The starting design was a nanobody directed at a Xanthomonadaceae protein containing a regulator of ribonuclease activity B domain.

Target sequence: MITKEMMQAFFSDTRQKNIEAGESWSIDEVCRWSYFFVDEDGEALLPVAQHMESLGYTVVGITEPDGEEDPFFYLQVDKLEQHTPESLQARVEALYAIAEQFEIADYDGMNVVAA

Starting nanobody: EVQLVESGGGVVQPGGSLRLSCAASGFLLGPSAMYWYRQAAGIERELIASIARRRRTDYVKSVKGRFTISRDNSENTMYLQMNSLRAEDTGLYYCAKKFSMRFGNLSEPDGYAAYWGQGTLVTVSS

Predicted complex (target, then binder):
């Protein structure tokens, strides 16, 4: 169960890591958020990519990571946006619903960097 | 909403058997990598078994040959068949689904969130 507490911890950790690295950006601002969908069949991810693009995401691409114990393909989509722990939790649930709708294996996670 | 609900725990004698269930909602369990963990009192959860997206199963040495993962896609449910139970198998059993959260601008290890259920208690008593 992903909880609000886990999302709050992620935000706190990121703020601390930015301070330690001397970074000038904050996770609380508009950031580049990346979201990753996964399937064993890269072609199954194409309809998801089209759907996400229609929702305003930028499709970065579909890749197969090297050296994985279970080979699979990742679809990366990006969006410049601002999140709170609450809005990110809601986004995670919405992305899982999309994965379920398109019957792909999983919504795997996210990455955040400076805009 | 992603949810996992474990069931099927109970009290058994050494050498007995139990079958645990993990009912999933909010995602397709069948094509997902899924995990079983257990937690004895006072100890951190330990991974004991997994089933990969391509159906390959892996087990830790202490349970290999005694425990078996299976799935029922029509019920969106994973099972753990536990045979030849020992006192050391006593604990809370959790099914899990993993979720990655990354902070890609730094070299630090990624955070890793997992979906867990409430757990189901297995007691093996002599």
């Amino acid at each position: 169960m992903i909880t609000k507490e886990m999302m709050q911890a992620f935000f706190s950790d990121t703020r601390q890591k930015n301070i330690e690295a001397g970074e000038s950006w904050s996770i609380d601002e508009v950031c580049r958020w990346s979201y990753f969908f996964v399937d064993e069949d890269g072609e199954a991810l194409l309809p998801v990519a089209q759907h996400m693009e229609s929702l305003g995401y930028t499709v970065v691409g579909i890749t197969e990571p090297d050296g994985e114990e279970d080979p699979f393909f990742y679809l990366q989509v990006d969006k410049l946006e601002q999140h709170t722990p609450e809005s990110l939790q809601a986004r995670v649930e919405a992305l899982y619903a999309i994965a379920e709708q398109f019957e792909i294996a999983d919504y795997d996670g996210m990455n955040v960097v400076a805009a | 909403e992603v949810q996992l609900v474990e069931s099927g725990g109970g009290v058994v004698q050494p050498g007995g058997s139990l079958r645990l269930s993990c009912a999933a909602s909010g995602f397709l369990l069948g094509p997902s990598a899924m995990y079983w963990y257990r937690q004895a009192a006072g100890i951190e959860r330990e991974l004991i078994a997994s089933i990969a997206r391509r159906r390959r199963t892996d087990y830790v040495k202490s349970v290999k040959g005694r425990f078996t993962i299976s799935r029922d896609n029509s019920e969106n449910t994973m099972y753990l068949q536990m045979n030849s139970l020992r006192a050391e198998d006593t604990g809370l059993y959790y099914c899990a689904k993993k979720f990655s959260m990354r902070f890609g601008n730094l070299s630090e290890p990624d955070g890793y969130a997992a979906y867990w259920g409430q757990g189901t208690l297995v007691t093996v008593s002599s």

Nothing here was measured; every structure and outcome is a prediction. Residues are numbered sequentially along each chain, not by an antibody scheme.

The binder's CDR3 lay alongside a target strand, with S100, R102 and G104 hydrogen-bonding through their backbones to the target's stretch from D108 to V112. Between them, binder F99, M101 and F103 reached toward the target's helices. Binder R53 and K97 formed salt bridges with an acidic patch at target D106 and D108, while CDR1 rested against target A105. This design served as the first lead.

The first mutant combined P31A in CDR1 with N105D in CDR3. The proline had rested on target A105, and the asparagine had grazed target V113. With both mutations, the predicted affinity stayed about where it was. Binder A31 only brushed target A105, and D105 found no lasting partner, suggesting that neither original contact contributed much. Neither mutation was kept.

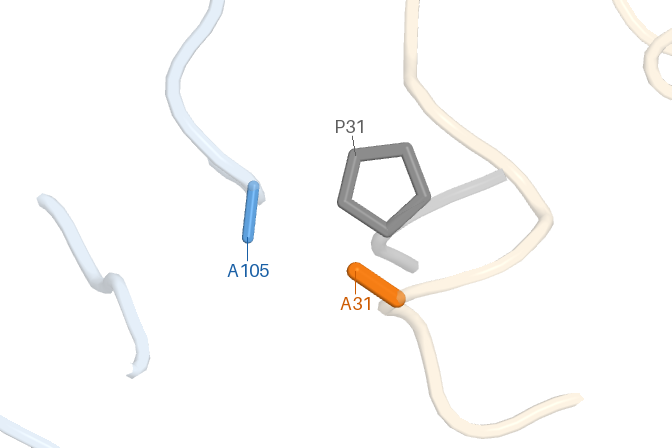
P31A beside target A105, with the old side chain in gray, the new one in orange and the target in blue. Dashes in these pictures mark polar contacts in a single prediction; some don't hold up in repeat predictions, and the text doesn't count them.

Next came S32D in CDR1 with Y115W in CDR3. The serine had just reached target A105, while the tyrosine lay against target M1 and I2. After these mutations, the binder was predicted to hold on more loosely than the current lead. It could not be placed reliably on the target. An added acid near the acidic patch or an oversized ring might have been responsible, but the two were not separated.

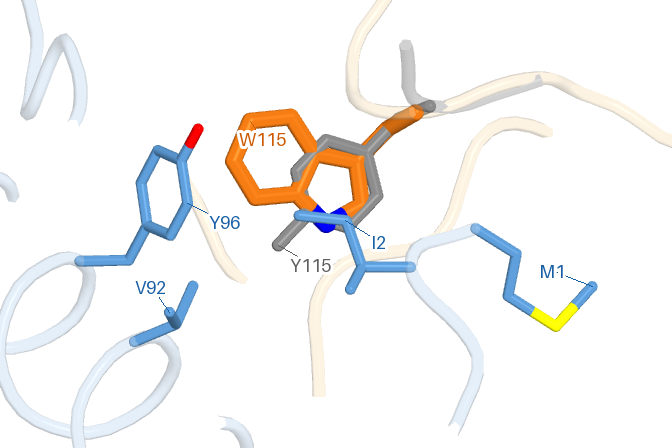
Y115W laid onto the earlier design's pose, with target M1, I2, V92 and Y96.

F99G and G104T both altered CDR3. The phenylalanine had nestled among target I2, V92, Y96 and Y107 through M110, and the glycine's backbone had bonded to target N111 and V112. The pair made predicted binding weaker, and no dependable complex emerged. Emptying a hydrophobic pocket could have been costly, as could putting a branched side chain where the backbone may have needed glycine's freedom.

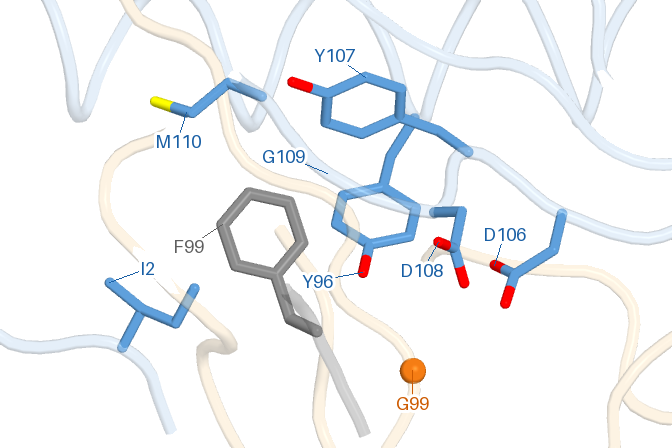
F99G superimposed on the earlier design's pose, with target I2, Y96 and D106 through M110.

L28A shortened a CDR1 leucine that had skimmed target E103, I104 and A105. Were the binder to carry it, its affinity was expected to hold roughly steady. The alanine sat against target A105 and formed a backbone hydrogen bond with it, so the leucine's bulk seemed dispensable. The starting design remained the lead.

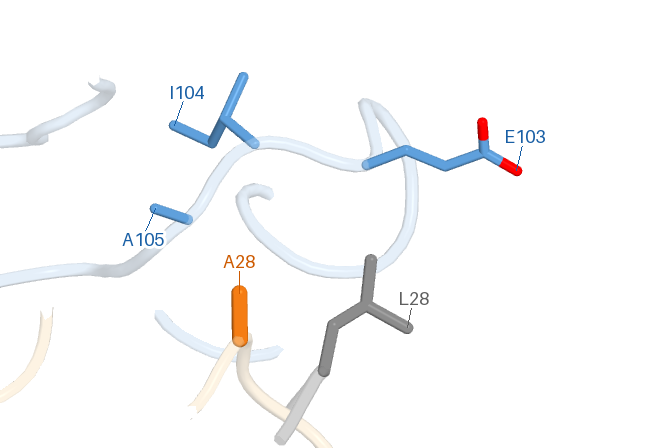
L28A next to target E103, I104 and A105.

F27W and A114W placed tryptophans in CDR1 and CDR3. Binder F27 had made no consistent contact, and binder A114 had lightly touched target M6. With these mutations, the computed affinity fell. The mutant had no trustworthy placement, leaving no contacts to explain the loss, although either large ring might have disturbed its loop.

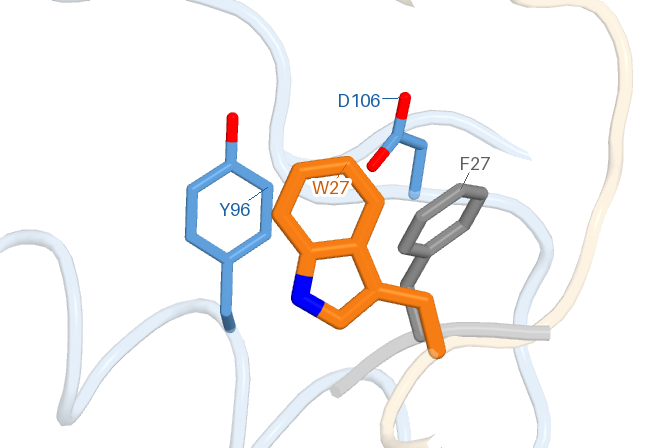
F27W with target Y96 and D106.

R102L changed a CDR3 residue that had leaned on target N111 while its backbone paired with target M110 and V112. After this mutation, the modelled binder gripped the target more loosely than the current lead did. Its position became uncertain. Leucine can make the same backbone bonds as arginine, so those bonds did not account for the result.

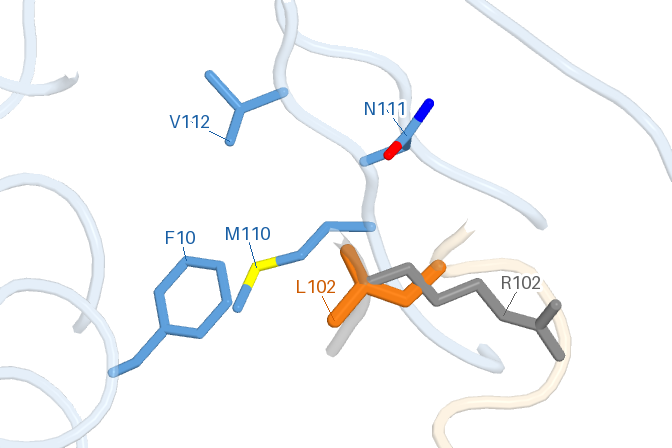
R102L among target F10, M110, N111 and V112.

F99I replaced the CDR3 ring lodged between target I2, V92, Y96 and the strand from Y107 to M110. The mutation made predicted binding stronger. Isoleucine kept contact with target I2, V92, Y107 and G109. Although it touched less of the target, a compact hydrophobic side chain may have fitted this pocket with less strain on the neighboring backbone pairing. This mutant became the current lead.

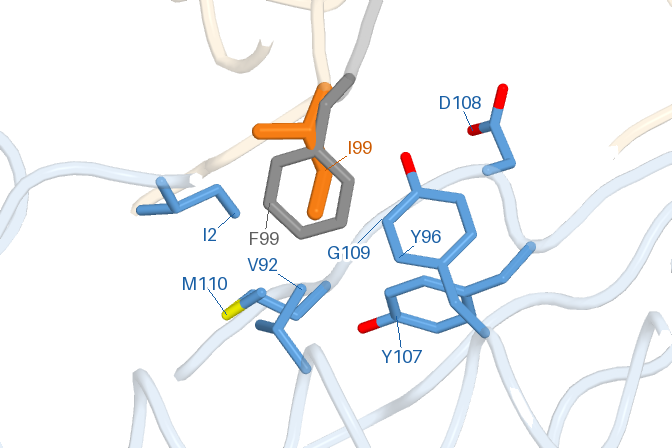
F99I amid target I2, V92, Y96 and Y107 through M110.

R53Y exchanged a CDR2 arginine that, in the new lead, lay against target F72 and formed salt bridges with target D106 and D108. Should the binder carry tyrosine there, the prediction ran, its affinity would fall sharply. No convincing bound arrangement was found. Tyrosine offered a ring but no positive charge, which suggested that pairing with the acidic patch mattered.

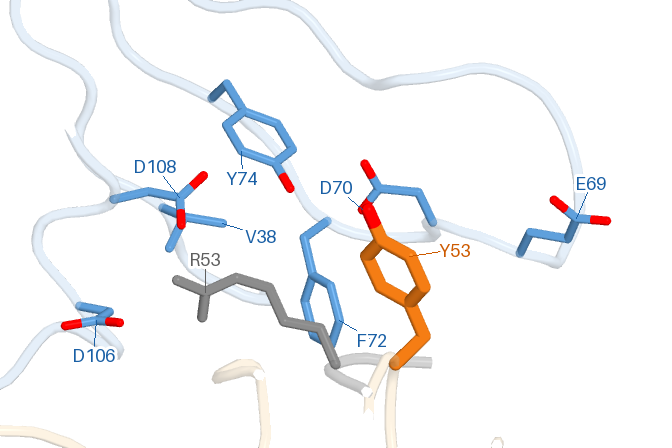
R53Y with nearby target residues, including F72, Y74, D106 and D108.

Another mutant joined R55Y in CDR2 to R102I in CDR3. Binder R55 had no regular partner, whereas R102 still touched target N111 and paired with the backbone of target M110 and V112. With both arginines replaced, the predicted affinity dropped steeply, and the binding geometry was unresolved. Losing positive charge against an acidic target was one possible cause, but neither mutation could be blamed alone.

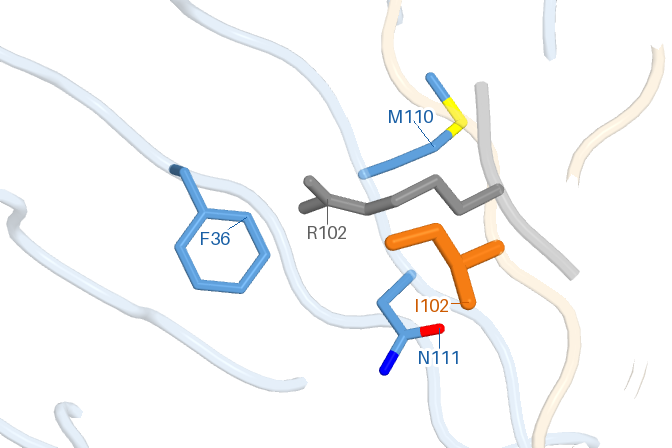
R102I near target F36, M110 and N111.

R102I was also combined with F103N. Beside the strand-pairing arginine, the phenylalanine had contacted target T14, K17, N18 and W25. After these mutations, the binder was predicted to hold the target more tightly than the current lead did. I102 preserved the backbone pairing, while N103 touched target T14 and W25 and hydrogen-bonded to target N18. Binder N105 also settled against target W25, and binder L106 against target K17.

A smaller, polar residue may have suited this partly polar surface and let the loop draw closer, though neither mutation was tested alone. Isoleucine at 102 was evidently acceptable in this setting, and both mutations joined F99I in the lead.

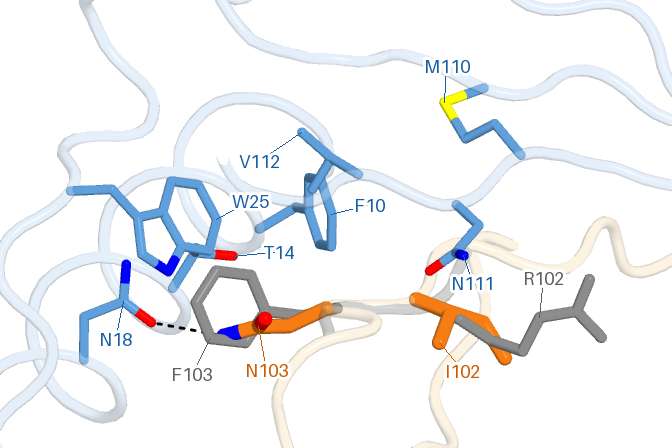
F103N and R102I with target F10, T14, N18, W25 and M110 through V112.

P31Y enlarged the CDR1 residue that now sat against target F72 and A105. It made computed binding weaker. The tyrosine retained target A105 but lost F72. Elsewhere, binder R53 gained contact with target V38, and binder W116 lost a backbone hydrogen bond to target M1. These scattered changes suggested that the bulky ring had shifted the binder, and the mutation was dropped.

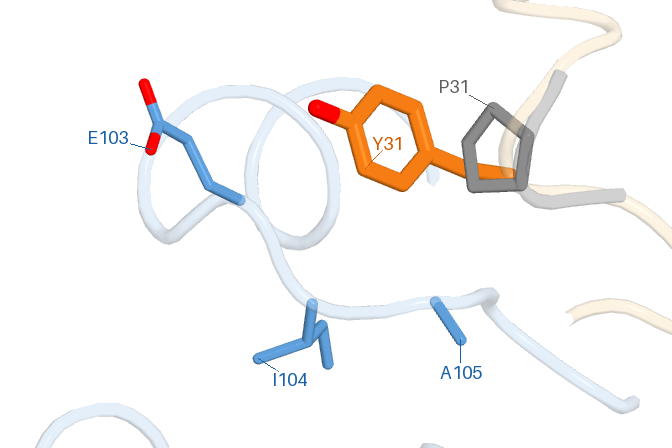
P31Y with target E103, I104 and A105, the old binder laid onto the new pose.

R54A trimmed a CDR2 arginine lying along target loop residues E68, D70 and P71. Were the binder to carry alanine there, its affinity was expected to rise. A54 touched only target P71. The arginine had formed no salt bridge despite its acidic neighbors, so confining its long, flexible side chain may have cost more than it returned. R54A was carried forward.

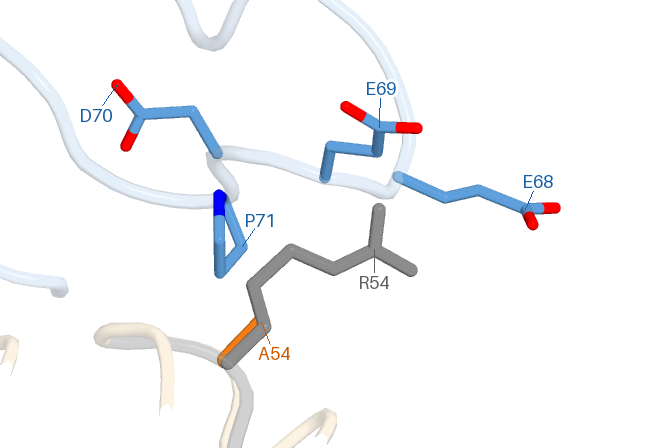
R54A beside target E68, E69, D70 and P71.

S100I and G104T changed strand-pairing residues of CDR3. The serine's backbone had bonded to target D108 and M110, and the glycine's to target N111 and V112. With this pair, the modelled affinity fell a long way, and the binder had no well-defined position. Branched side chains may have crowded the closely paired backbones, although their separate effects remained unknown.

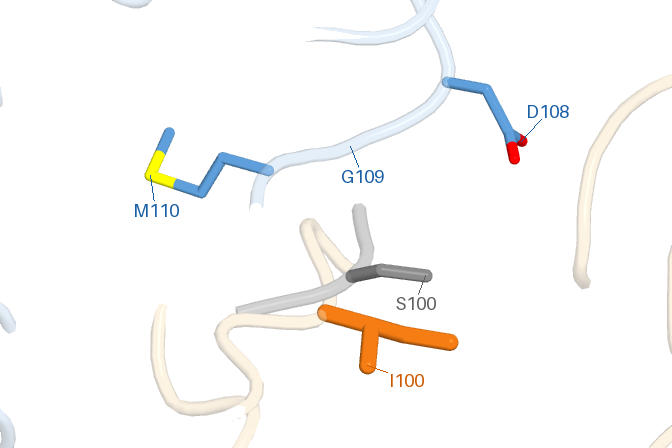
S100I alongside target D108, G109 and M110.

L28R and P31A came together in CDR1, where the leucine had brushed target I104 and A105 and the proline had rested on target F72 and A105. After both mutations, the predicted grip was tighter than the current lead's. R28 formed a salt bridge with target D39, hydrogen-bonded to the backbone of target E103, and lay against target A105, pairing with its backbone. A31 kept the proline's partners.

Binder E1 gained a hydrogen bond to target E100, and binder F27 met target D106. Binder R53 left D106 and bonded to target Y74, while binder A54 lost target P71. The new charge pair was a plausible source of the gain, but L28R was never tested alone. Both mutations entered the lead.

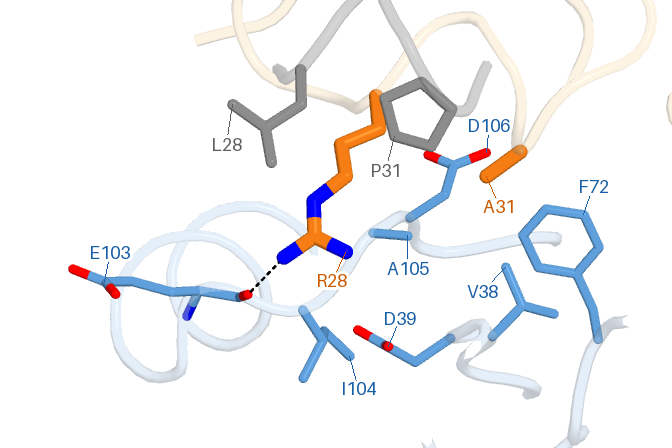
L28R and P31A with target V38, D39, F72 and E103 through D106.

I99F restored the original CDR3 ring where isoleucine now touched target V92, Y96 and D108. The reversal made predicted binding weaker. Phenylalanine regained its broad contacts, binder N105 hydrogen-bonded to target W25 and A114, and binder E108 reached target K17. However, binder A113 lost target I2 and M6. The ring may have displaced that part of the loop, a reminder that more contact need not mean a better fit. Isoleucine stayed.

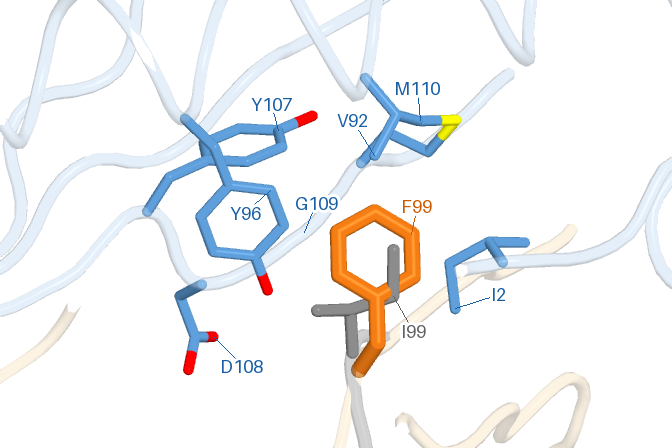
I99F amid target I2, V92, Y96 and Y107 through M110.

M101L altered a CDR3 methionine tucked among target M7, F10, L88 and M110. Should the binder carry leucine instead, its affinity was expected to hold about steady. Leucine no longer reached target L88 but kept the other partners, suggesting that this pocket accepted either hydrophobic side chain. The lead retained methionine.

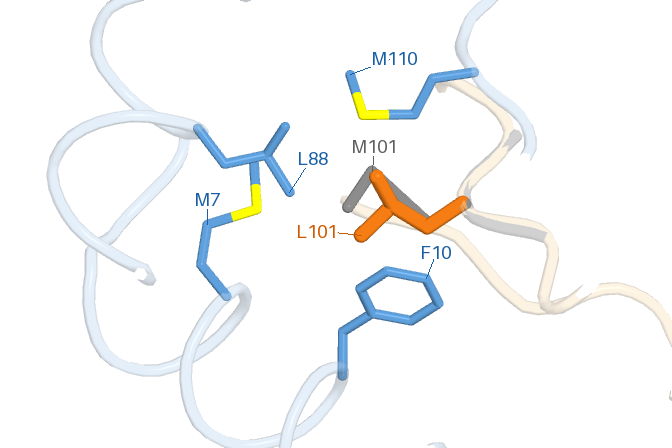
M101L among target M7, F10, L88 and M110.

The best design overall carried L28R, P31A, R54A, F99I, R102I and F103N. It was predicted to bind far better than the starting nanobody, with a confidently modelled interface.

Final nanobody: EVQLVESGGGVVQPGGSLRLSCAASGFRLGASAMYWYRQAAGIERELIASIARARRTDYVKSVKGRFTISRDNSENTMYLQMNSLRAEDTGLYYCAKKISMINGNLSEPDGYAAYWGQGTLVTVSS

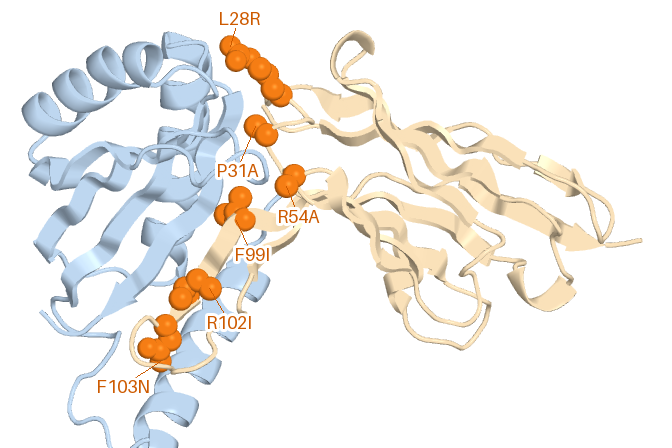
The whole final complex, with the target in pale blue, the binder in pale orange and the side chains that differ from the start as orange spheres.

Against this target, the predictions favored a CDR3 whose backbone paired with the target strand from D108 to V112, with small residues retained at binder positions 100 and 104. Along that loop they preferred isoleucine to phenylalanine at 99, accepted methionine or leucine at 101, and favored I102 together with N103, whose amide could bond to target N18. Positive charge suited places with a definite acidic partner: binder R28 with target D39, binder R53 with target D108, and binder K97 with target D106. Alanine sufficed at binder position 31 and was preferred to arginine at 54.

The predictions argued against tyrosine at binder positions 31 and 53, and against leucine at 102 in the starting design. Less certainly, because these mutations came in pairs, they disfavored glycine at 99, branched residues at 100 and 104, aspartate at 32, tyrosine at 55, and tryptophan at 27, 114 and 115.